# Side-chain swaps in a nanobody against a surface-adhesin E family protein

Target, a surface-adhesin E family protein from the Burkholderia cepacia complex: MSLLSMACLAEGQELFQLSNSGQQQRYLDVDSVKRLEDEQVDFAIRQISSRGYRPATASERVAISATEYVVDCRRNRWKSVKIRYITDEGKDVGHADVPAPDRTWNDIAPGGELETVRNKLCATG

Starting nanobody (VHH), numbered sequentially along the chain: QVQLQESGGGLVEAGGSLRLSCLGSGLTSSILAMGWFRQAPGKEREFVASIWRSGSVTNYADSVKGRFTISRDNAKNTVYLQMSSLKPEDTAVYYCAGTLRDGYQVWGQGTQVTVSS

Here is the predicted structure of the unmutated complex.
């Protein structure tokens, strides 16, 4: 039983599993979904990994990242906008805002996680 | 599928300079940011420097500011770490890391840097 898994569930977040490779699990954070204008949807995917990232100034392990995306349901494309780093106790220990020049649109690839998310979040057409 | 390969490590005298290279291969258009981490024996891997794909923002650990410079050559899919004024405490295995547009992290195999006093 992992304290990381228990901390994630204790936050009361509704999560939809996207993938599980044994050491790495990825979830759509259903409670993060925000509908925007122009048929766009903002949401986060949480990645839980036993191989953590440790910030240079802290002793805390970062075992969770939450990447914020925007999907354009009309044009079938996506971009990432922010990555947050979270300890196994749920503490937010930093983030990286994707700079404007790097917030470029990408086509949604068939068979990928973002196709699954698009189908779930853009389903009424 | 992104692979990272470091090169340029070696032995250098204190006060000297060394340039590390990190070559990205495979689906490199998926790379959002690249950076360098290092791990000294018996210590945890620590952040050194990072650079976004656009080159617009660079970040450095306090311990290397003013001595190390990160840069990238997009045509070669290569990120460089220019290290100057090297100290024995810079001795470590240096790892290249990439953050993909989907938030996934990829790592190289590491290159040894040894700074003799």

All structures and binding effects described here were predicted by computation, not measured.

## 1. Leu32Trp

Leu32Trp placed a large aromatic side chain in the binder's CDR1. The starting design had no reliable pose on the target, so the partners of Leu32 were unknown. The variant underperformed the start in silico and was dropped. It also lacked a reliable pose, leaving no contacts to explain the result.

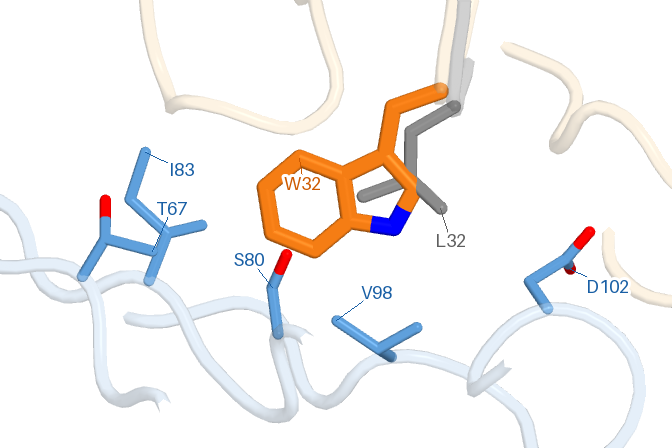
Leu32Trp with target Ile83, Val98 and Asp102, showing the old side chain in gray, the new one in orange and target residues in blue. The close-ups each come from a single predicted structure, whose polar contacts are dashed; the description keeps to bonds found in a majority of the models.

## 2. Ser54Lys

In CDR2, Ser54Lys exchanged a small hydroxyl side chain, with no assignable contacts, for a long cationic one. The result was a predicted loss relative to the start, and serine was retained. The binder's placement remained uncertain, and the effects of size and charge could not be separated.

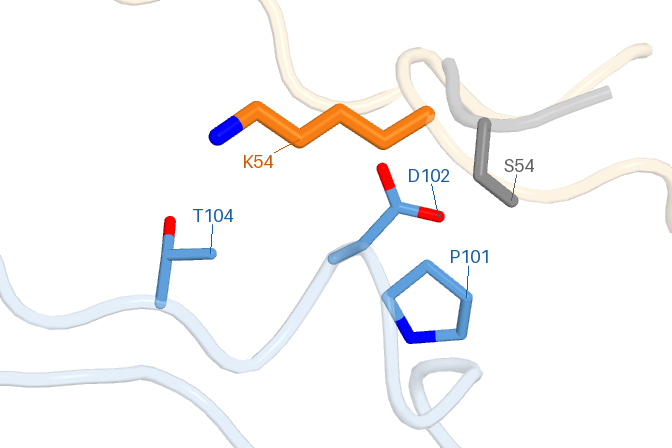
Ser54Lys with target Pro101, Asp102 and Thr104.

## 3. Leu32Asn/Tyr104Gly

Leu32Asn/Tyr104Gly made a CDR1 position polar and removed an aromatic ring from CDR3. Neither original residue had known partners. The variant was predicted to bind worse than the start, and both swaps were discarded. No dependable complex emerged, and either swap could have been responsible.

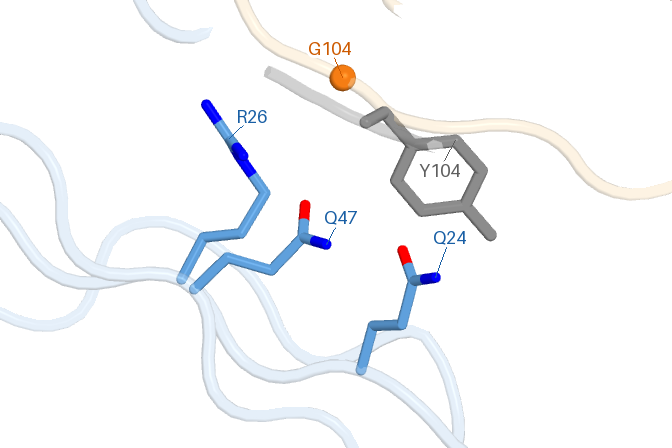
Tyr104Gly with target Gln24, Arg26 and Gln47.

## 4. Arg53Lys/Gly103Ser

Arg53Lys/Gly103Ser preserved a positive charge in CDR2 and added a small side chain in CDR3, at positions whose contacts were undefined. The pair underperformed the start in silico and was set aside. The pose was again unresolved. Replacing glycine restricts the backbone, but that effect was not isolated here.

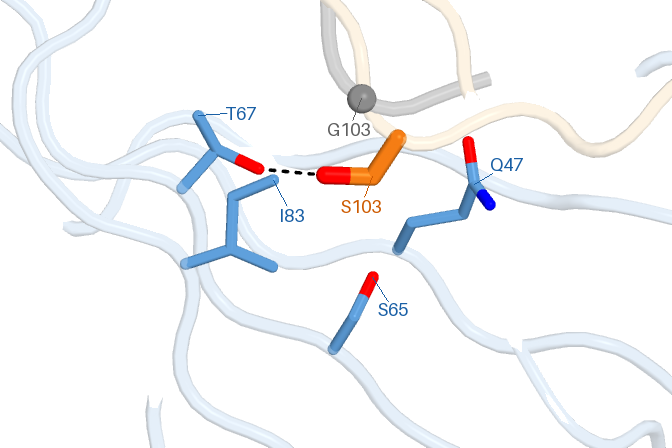
Gly103Ser with target Gln47, Ser65, Thr67 and Ile83.

## 5. Ser54Thr

Ser54Thr kept the hydroxyl of the CDR2 serine, whose partners were unknown, and added a methyl group. Predicted binding was worse than for the start, so serine stayed. No contacts could be assigned, although the losses with both threonine and lysine suggested little tolerance for extra bulk.

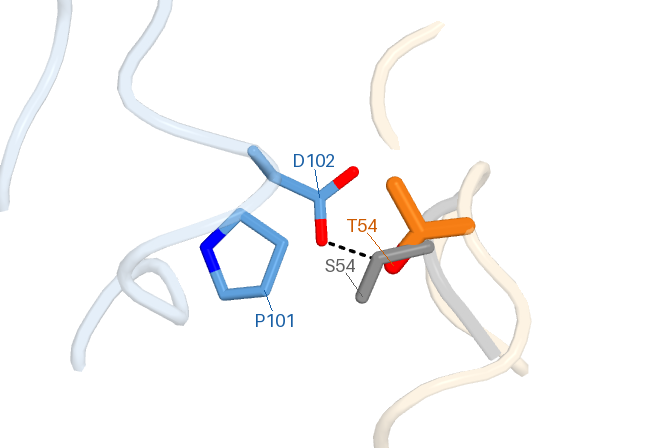
Ser54Thr with target Pro101 and Asp102.

## 6. Gly103Arg

Gly103Arg introduced a long, charged side chain at a CDR3 glycine with no established contacts. This gave a predicted loss against the start and was not kept. The variant had no trustworthy pose. The loop may have needed the small size or flexibility of glycine.

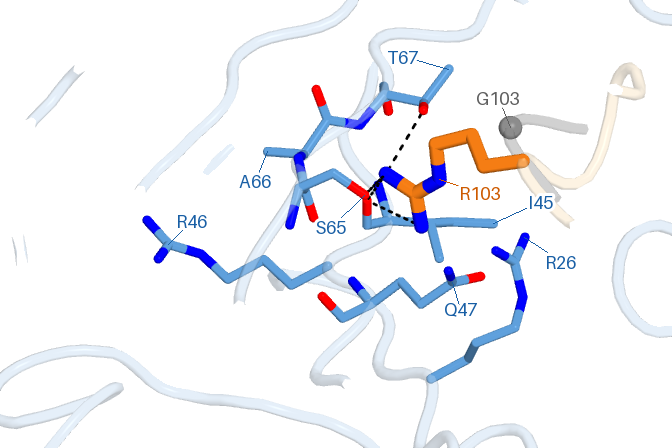
Gly103Arg with target Arg26, Gln47, Ser65 and Thr67.

## 7. Leu32Phe

Leu32Phe replaced the CDR1 leucine, whose contacts were undefined, with a hydrophobic ring. The variant underperformed in silico, leaving the start as the current lead. Its placement was uncertain, but together with the tryptophan result it suggested that aromatic bulk did not suit this position.

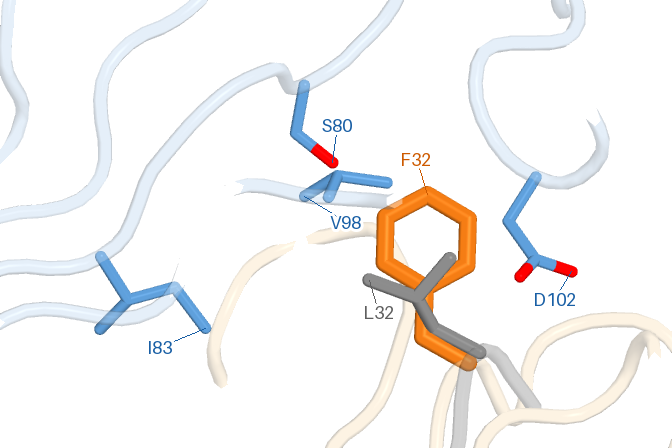
Leu32Phe with target Ser80, Ile83, Val98 and Asp102.

## 8. Gln105Glu

Gln105Glu added a negative charge to CDR3 with little change in shape. The glutamine had no assignable partners. The variant outperformed the start in silico and became the current lead.

The binder now adopted a defined pose, in which Glu105 lightly brushed target Gln24, Gln47, Ser49, Tyr53 and Ser65. A carboxylate could plausibly suit this patch of hydrogen-bond donors, although such faint contacts did not fully explain the gain.

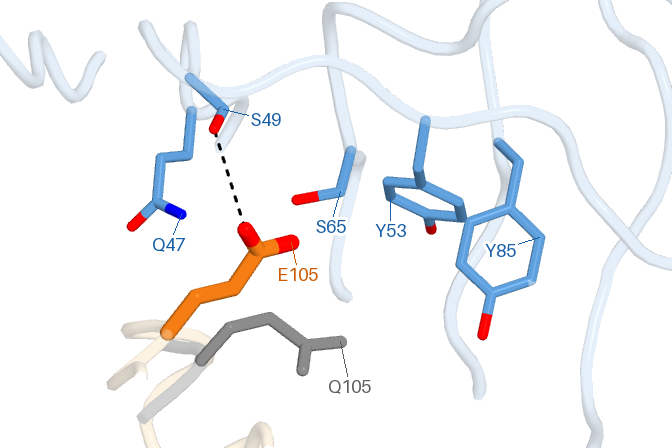
Gln105Glu with target Gln47, Ser49, Tyr53 and Ser65.

## 9. Ala33Leu/Val57Pro

Ala33Leu/Val57Pro enlarged a CDR1 side chain and constrained the CDR2 backbone. Neither original residue touched the target consistently. The variant was predicted to bind better than the current lead, and both swaps were carried forward.

Leu33 grazed target Tyr85, while Pro57 rested against target Pro99. Elsewhere, binder Tyr104 gained packing with target Gln24, and binder Glu105 both hydrogen-bonded to and packed against target Tyr53. Hydrogen bonds from the binder backbone at Phe47 and Gly103, to target Arg54 and Tyr69 respectively, were lost. Nonpolar contact between the prolines or a better-seated CDR3 may have helped, but neither swap could be credited alone.

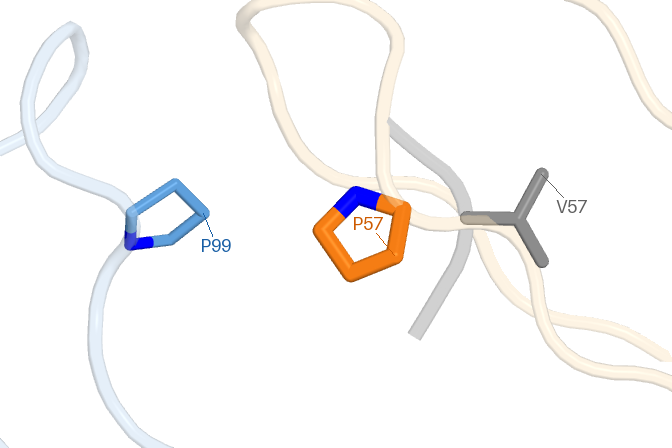
Val57Pro with target Pro99.

## 10. Leu32Ala/Ser54Asn

Leu32Ala/Ser54Asn altered CDR1 and CDR2 together. In the current lead, Leu32 lay against target Val98 and Asp102. Ser54 packed against target Pro101 and hydrogen-bonded to target Asp102 through both backbone and side chain. A large predicted loss followed, and the pair was discarded.

The variant could no longer be placed reliably. Alanine may have removed useful packing, asparagine may have disturbed the hydrogen bonds, or both.

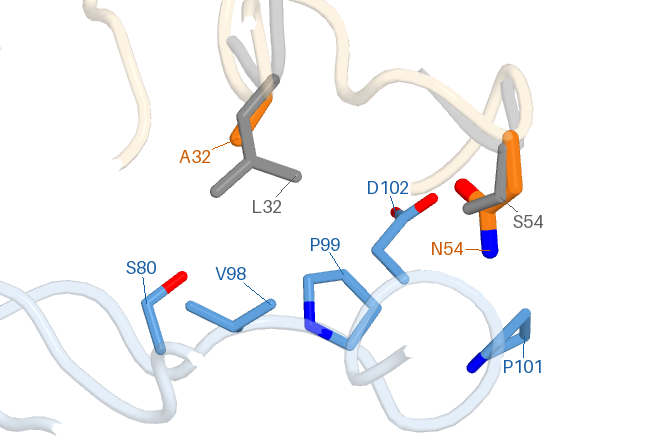
Leu32Ala/Ser54Asn laid onto the earlier design's pose, with target Val98, Pro101 and Asp102.

## 11. Trp52Phe

Trp52Phe reduced the CDR2 ring system that covered target Ala96, Asp97, Val98 and Pro99. The variant underperformed the current lead in silico, and tryptophan was retained.

Phe52 kept these contacts except the one with target Asp97. Binder Tyr104 gained a hydrogen bond to target Ser19, while binder Glu44 and Ser54 lost packing with target Arg61 and Pro101, respectively. The broader indole probably spanned this stretch of the target more completely.

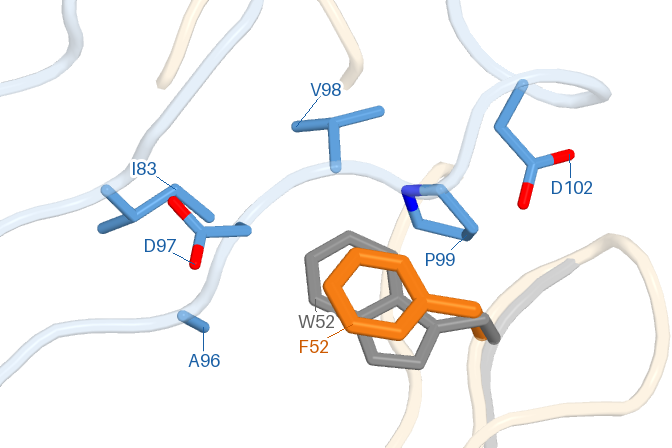
Trp52Phe with target Ala96, Asp97, Val98 and Pro99.

## 12. Thr99Met

Thr99Met lengthened a CDR3 residue that only skimmed target Ile83. The variant was predicted to bind far worse than the current lead and was dropped.

Met99 did pack against target Ile83, and binder Tyr104 gained a hydrogen bond to target Ser19. However, binder Glu44 and Asn59 lost packing with target Arg61 and Ala56, respectively. The longer side chain may have shifted the binder's seating, although the contacts did not account for the size of the loss.

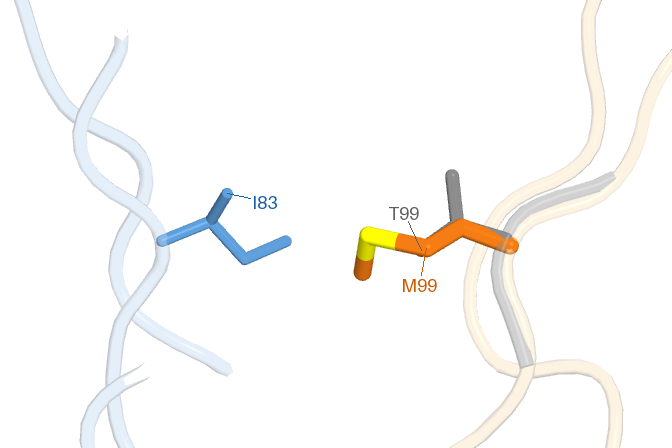
Thr99Met with target Ile83.

## 13. Gly103Gln

Gly103Gln added a polar side chain where the CDR3 backbone hydrogen-bonded to target Gln47. It underperformed the current lead in silico by a wide margin, and glycine stayed. No dependable pose remained, suggesting that the side chain crowded the target or distorted the loop.

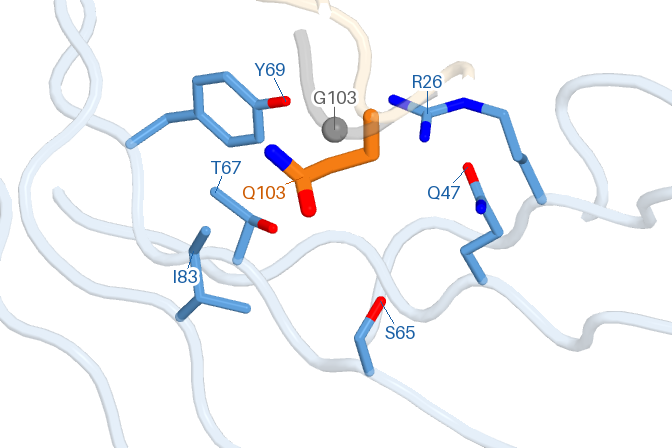
Gly103Gln with target Gln47, Ser65, Thr67 and Tyr69.

## 14. Gly103Asn

Gly103Asn placed a shorter amide at the same glycine, the backbone partner of target Gln47. The predicted loss was large, and the current lead was unchanged.

Asn103 kept the backbone bond, added hydrogen bonds to target Ser65 and Thr67, and packed against the latter. Meanwhile, binder Ser54 and Tyr104 lost packing with target Pro101 and Gln24, respectively. Every replacement of this glycine had accompanied a loss, so its size or backbone freedom probably mattered more than added contacts.

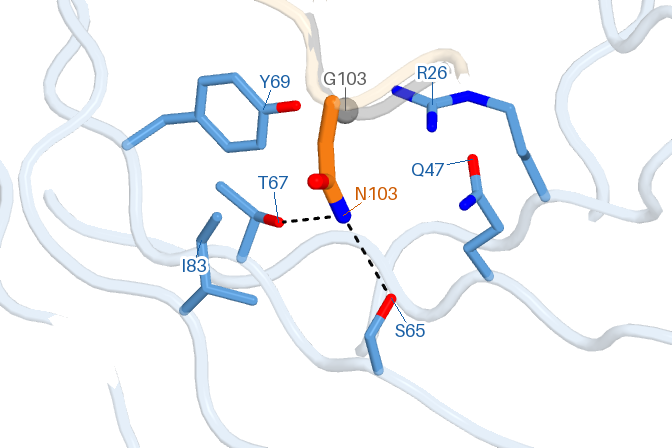
Gly103Asn with target Gln47, Ser65, Thr67 and Tyr69.

## 15. Arg53Lys/Thr99Leu

Arg53Lys/Thr99Leu changed two lightly engaged residues: Arg53 in CDR2 grazed target Asp102, and Thr99 in CDR3 grazed target Ile83. Predicted binding was far worse than for the current lead, and neither swap was kept.

Lys53 remained marginal, whereas Leu99 packed against target Ile83. Binder Arg101 traded its hydrogen bond to the backbone of target Asp102 for hydrogen bonding and packing with target Asn106. Binder Leu32 also lost its packing with target Asp102. The parallel with methionine suggested that bulk at position 99 was unfavorable, although lysine may have contributed.

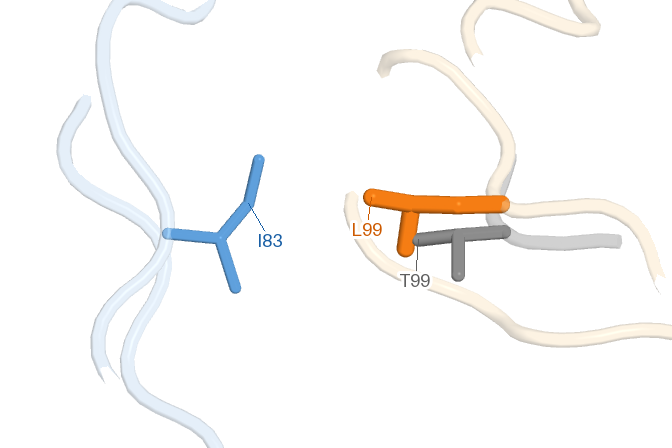
Thr99Leu with target Ile83.

## 16. Ser54Asp

Ser54Asp put a carboxylate in place of the CDR2 serine that touched target Pro101 and hydrogen-bonded to target Asp102. The variant greatly underperformed the current lead in silico and was discarded.

Its pose became indeterminate. Repulsion from target Asp102 was a plausible contributor, but the earlier losses with lysine and threonine suggested that serine's compact hydrogen-bonding geometry mattered beyond charge.

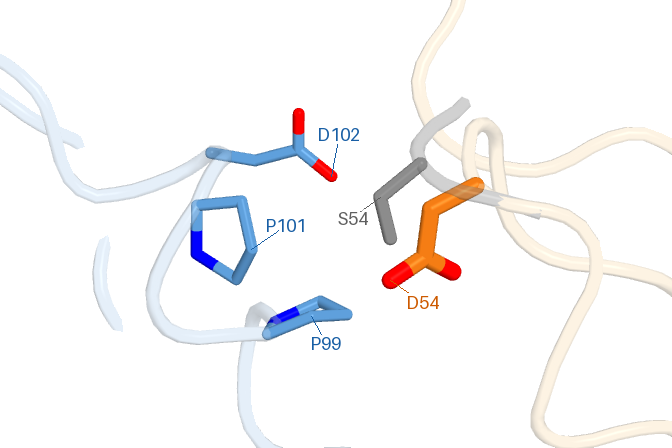
Ser54Asp with target Pro99, Pro101 and Asp102.

## 17. Arg53Tyr

Arg53Tyr replaced the CDR2 arginine, in glancing contact with target Asp102, with a neutral aromatic residue. The swap produced a predicted gain, and this variant became the current lead.

The new tyrosine likewise only brushed target Asp102. Farther away, binder Glu105 and Trp107 gained hydrogen bonds to target Ser50, while binder Glu44 and Ser54 lost packing with target Arg61 and Pro101, respectively. Local contacts did not explain the gain, which may have come from a small adjustment of the pose.

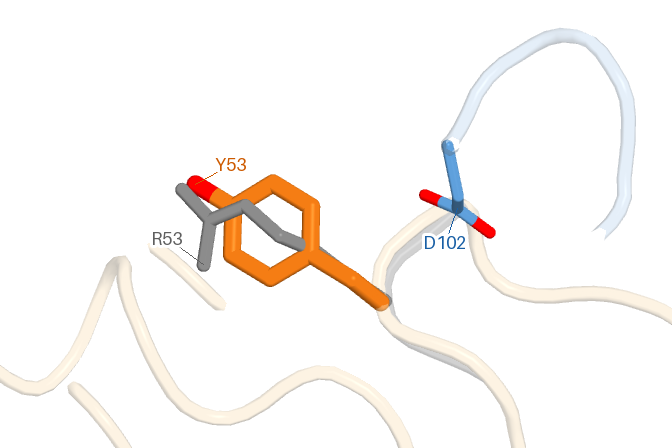
Arg53Tyr with target Asp102.

## 18. Tyr104Arg

Tyr104Arg introduced a positive charge into CDR3. The tyrosine had hydrogen-bonded to target Ser19 and Glu113 and packed against target Gln24, Arg26 and Glu113. The variant outperformed the current lead in silico and replaced it.

Arg104 kept the packing with target Gln24 and Arg26 and formed a salt bridge with target Glu113. Binder Phe37 and Glu44 gained packing with target Pro55 and Arg61, respectively, while binder Trp107 lost its bond to target Ser50. The salt bridge probably helped outweigh the nearby like charge of target Arg26.

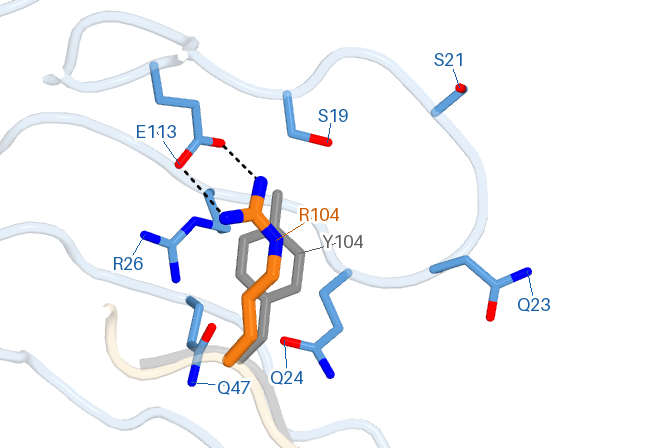
Tyr104Arg with target Ser19, Gln24, Arg26 and Glu113.

## Final design

The best design carried Ala33Leu/Arg53Tyr/Val57Pro/Tyr104Arg/Gln105Glu. It was predicted to bind far better than the start, with a confidently modelled interface.

Final sequence: QVQLQESGGGLVEAGGSLRLSCLGSGLTSSILLMGWFRQAPGKEREFVASIWYSGSPTNYADSVKGRFTISRDNAKNTVYLQMSSLKPEDTAVYYCAGTLRDGREVWGQGTQVTVSS

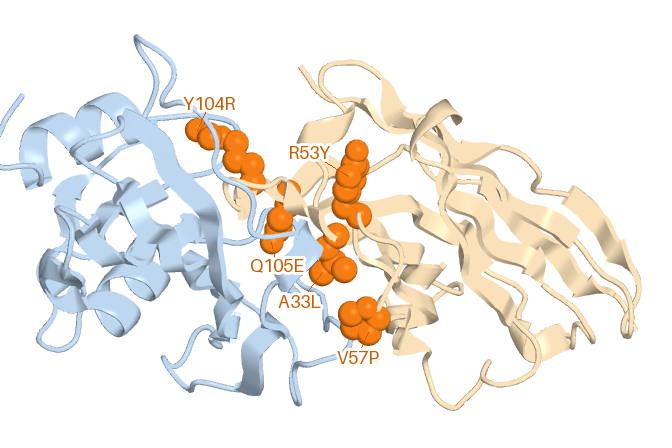
The whole final complex, with the target in pale blue, the binder in pale orange and side chains that differ from the start as orange spheres.

## What the predictions favored

In CDR3, the predictions favored charged side chains matched to their surroundings: arginine at 104 to pair with target Glu113, and glutamate at 105 to hydrogen-bond with target Ser49, Tyr53 and the Ser50 backbone. The binder backbone from Arg101 to Gly103 bonded to target Ser80, Arg26, Tyr69 and Gln47, and glycine was preferred at 103.

In CDR1 and CDR2, they favored leucine at 32 against target Val98, a broad tryptophan ring at 52 across target Ala96 to Pro99, and a small serine at 54 bonded to target Asp102. Tyrosine was preferred to arginine at 53 despite little contact, and binder Leu33 and Pro57 were supported only as a pair. The unvaried framework supplied the aromatic Phe37, Phe47 and Trp107 against the target loop from Arg51 to Ala56, as well as a salt bridge from Glu44 to target Arg61.

The predictions disfavored aromatic bulk at binder position 32, a smaller ring at 52, larger or charged residues at 54, longer hydrophobic side chains at 99 and every side chain tried at 103. At 99 and 103, even variants that added local contacts were predicted to bind far worse.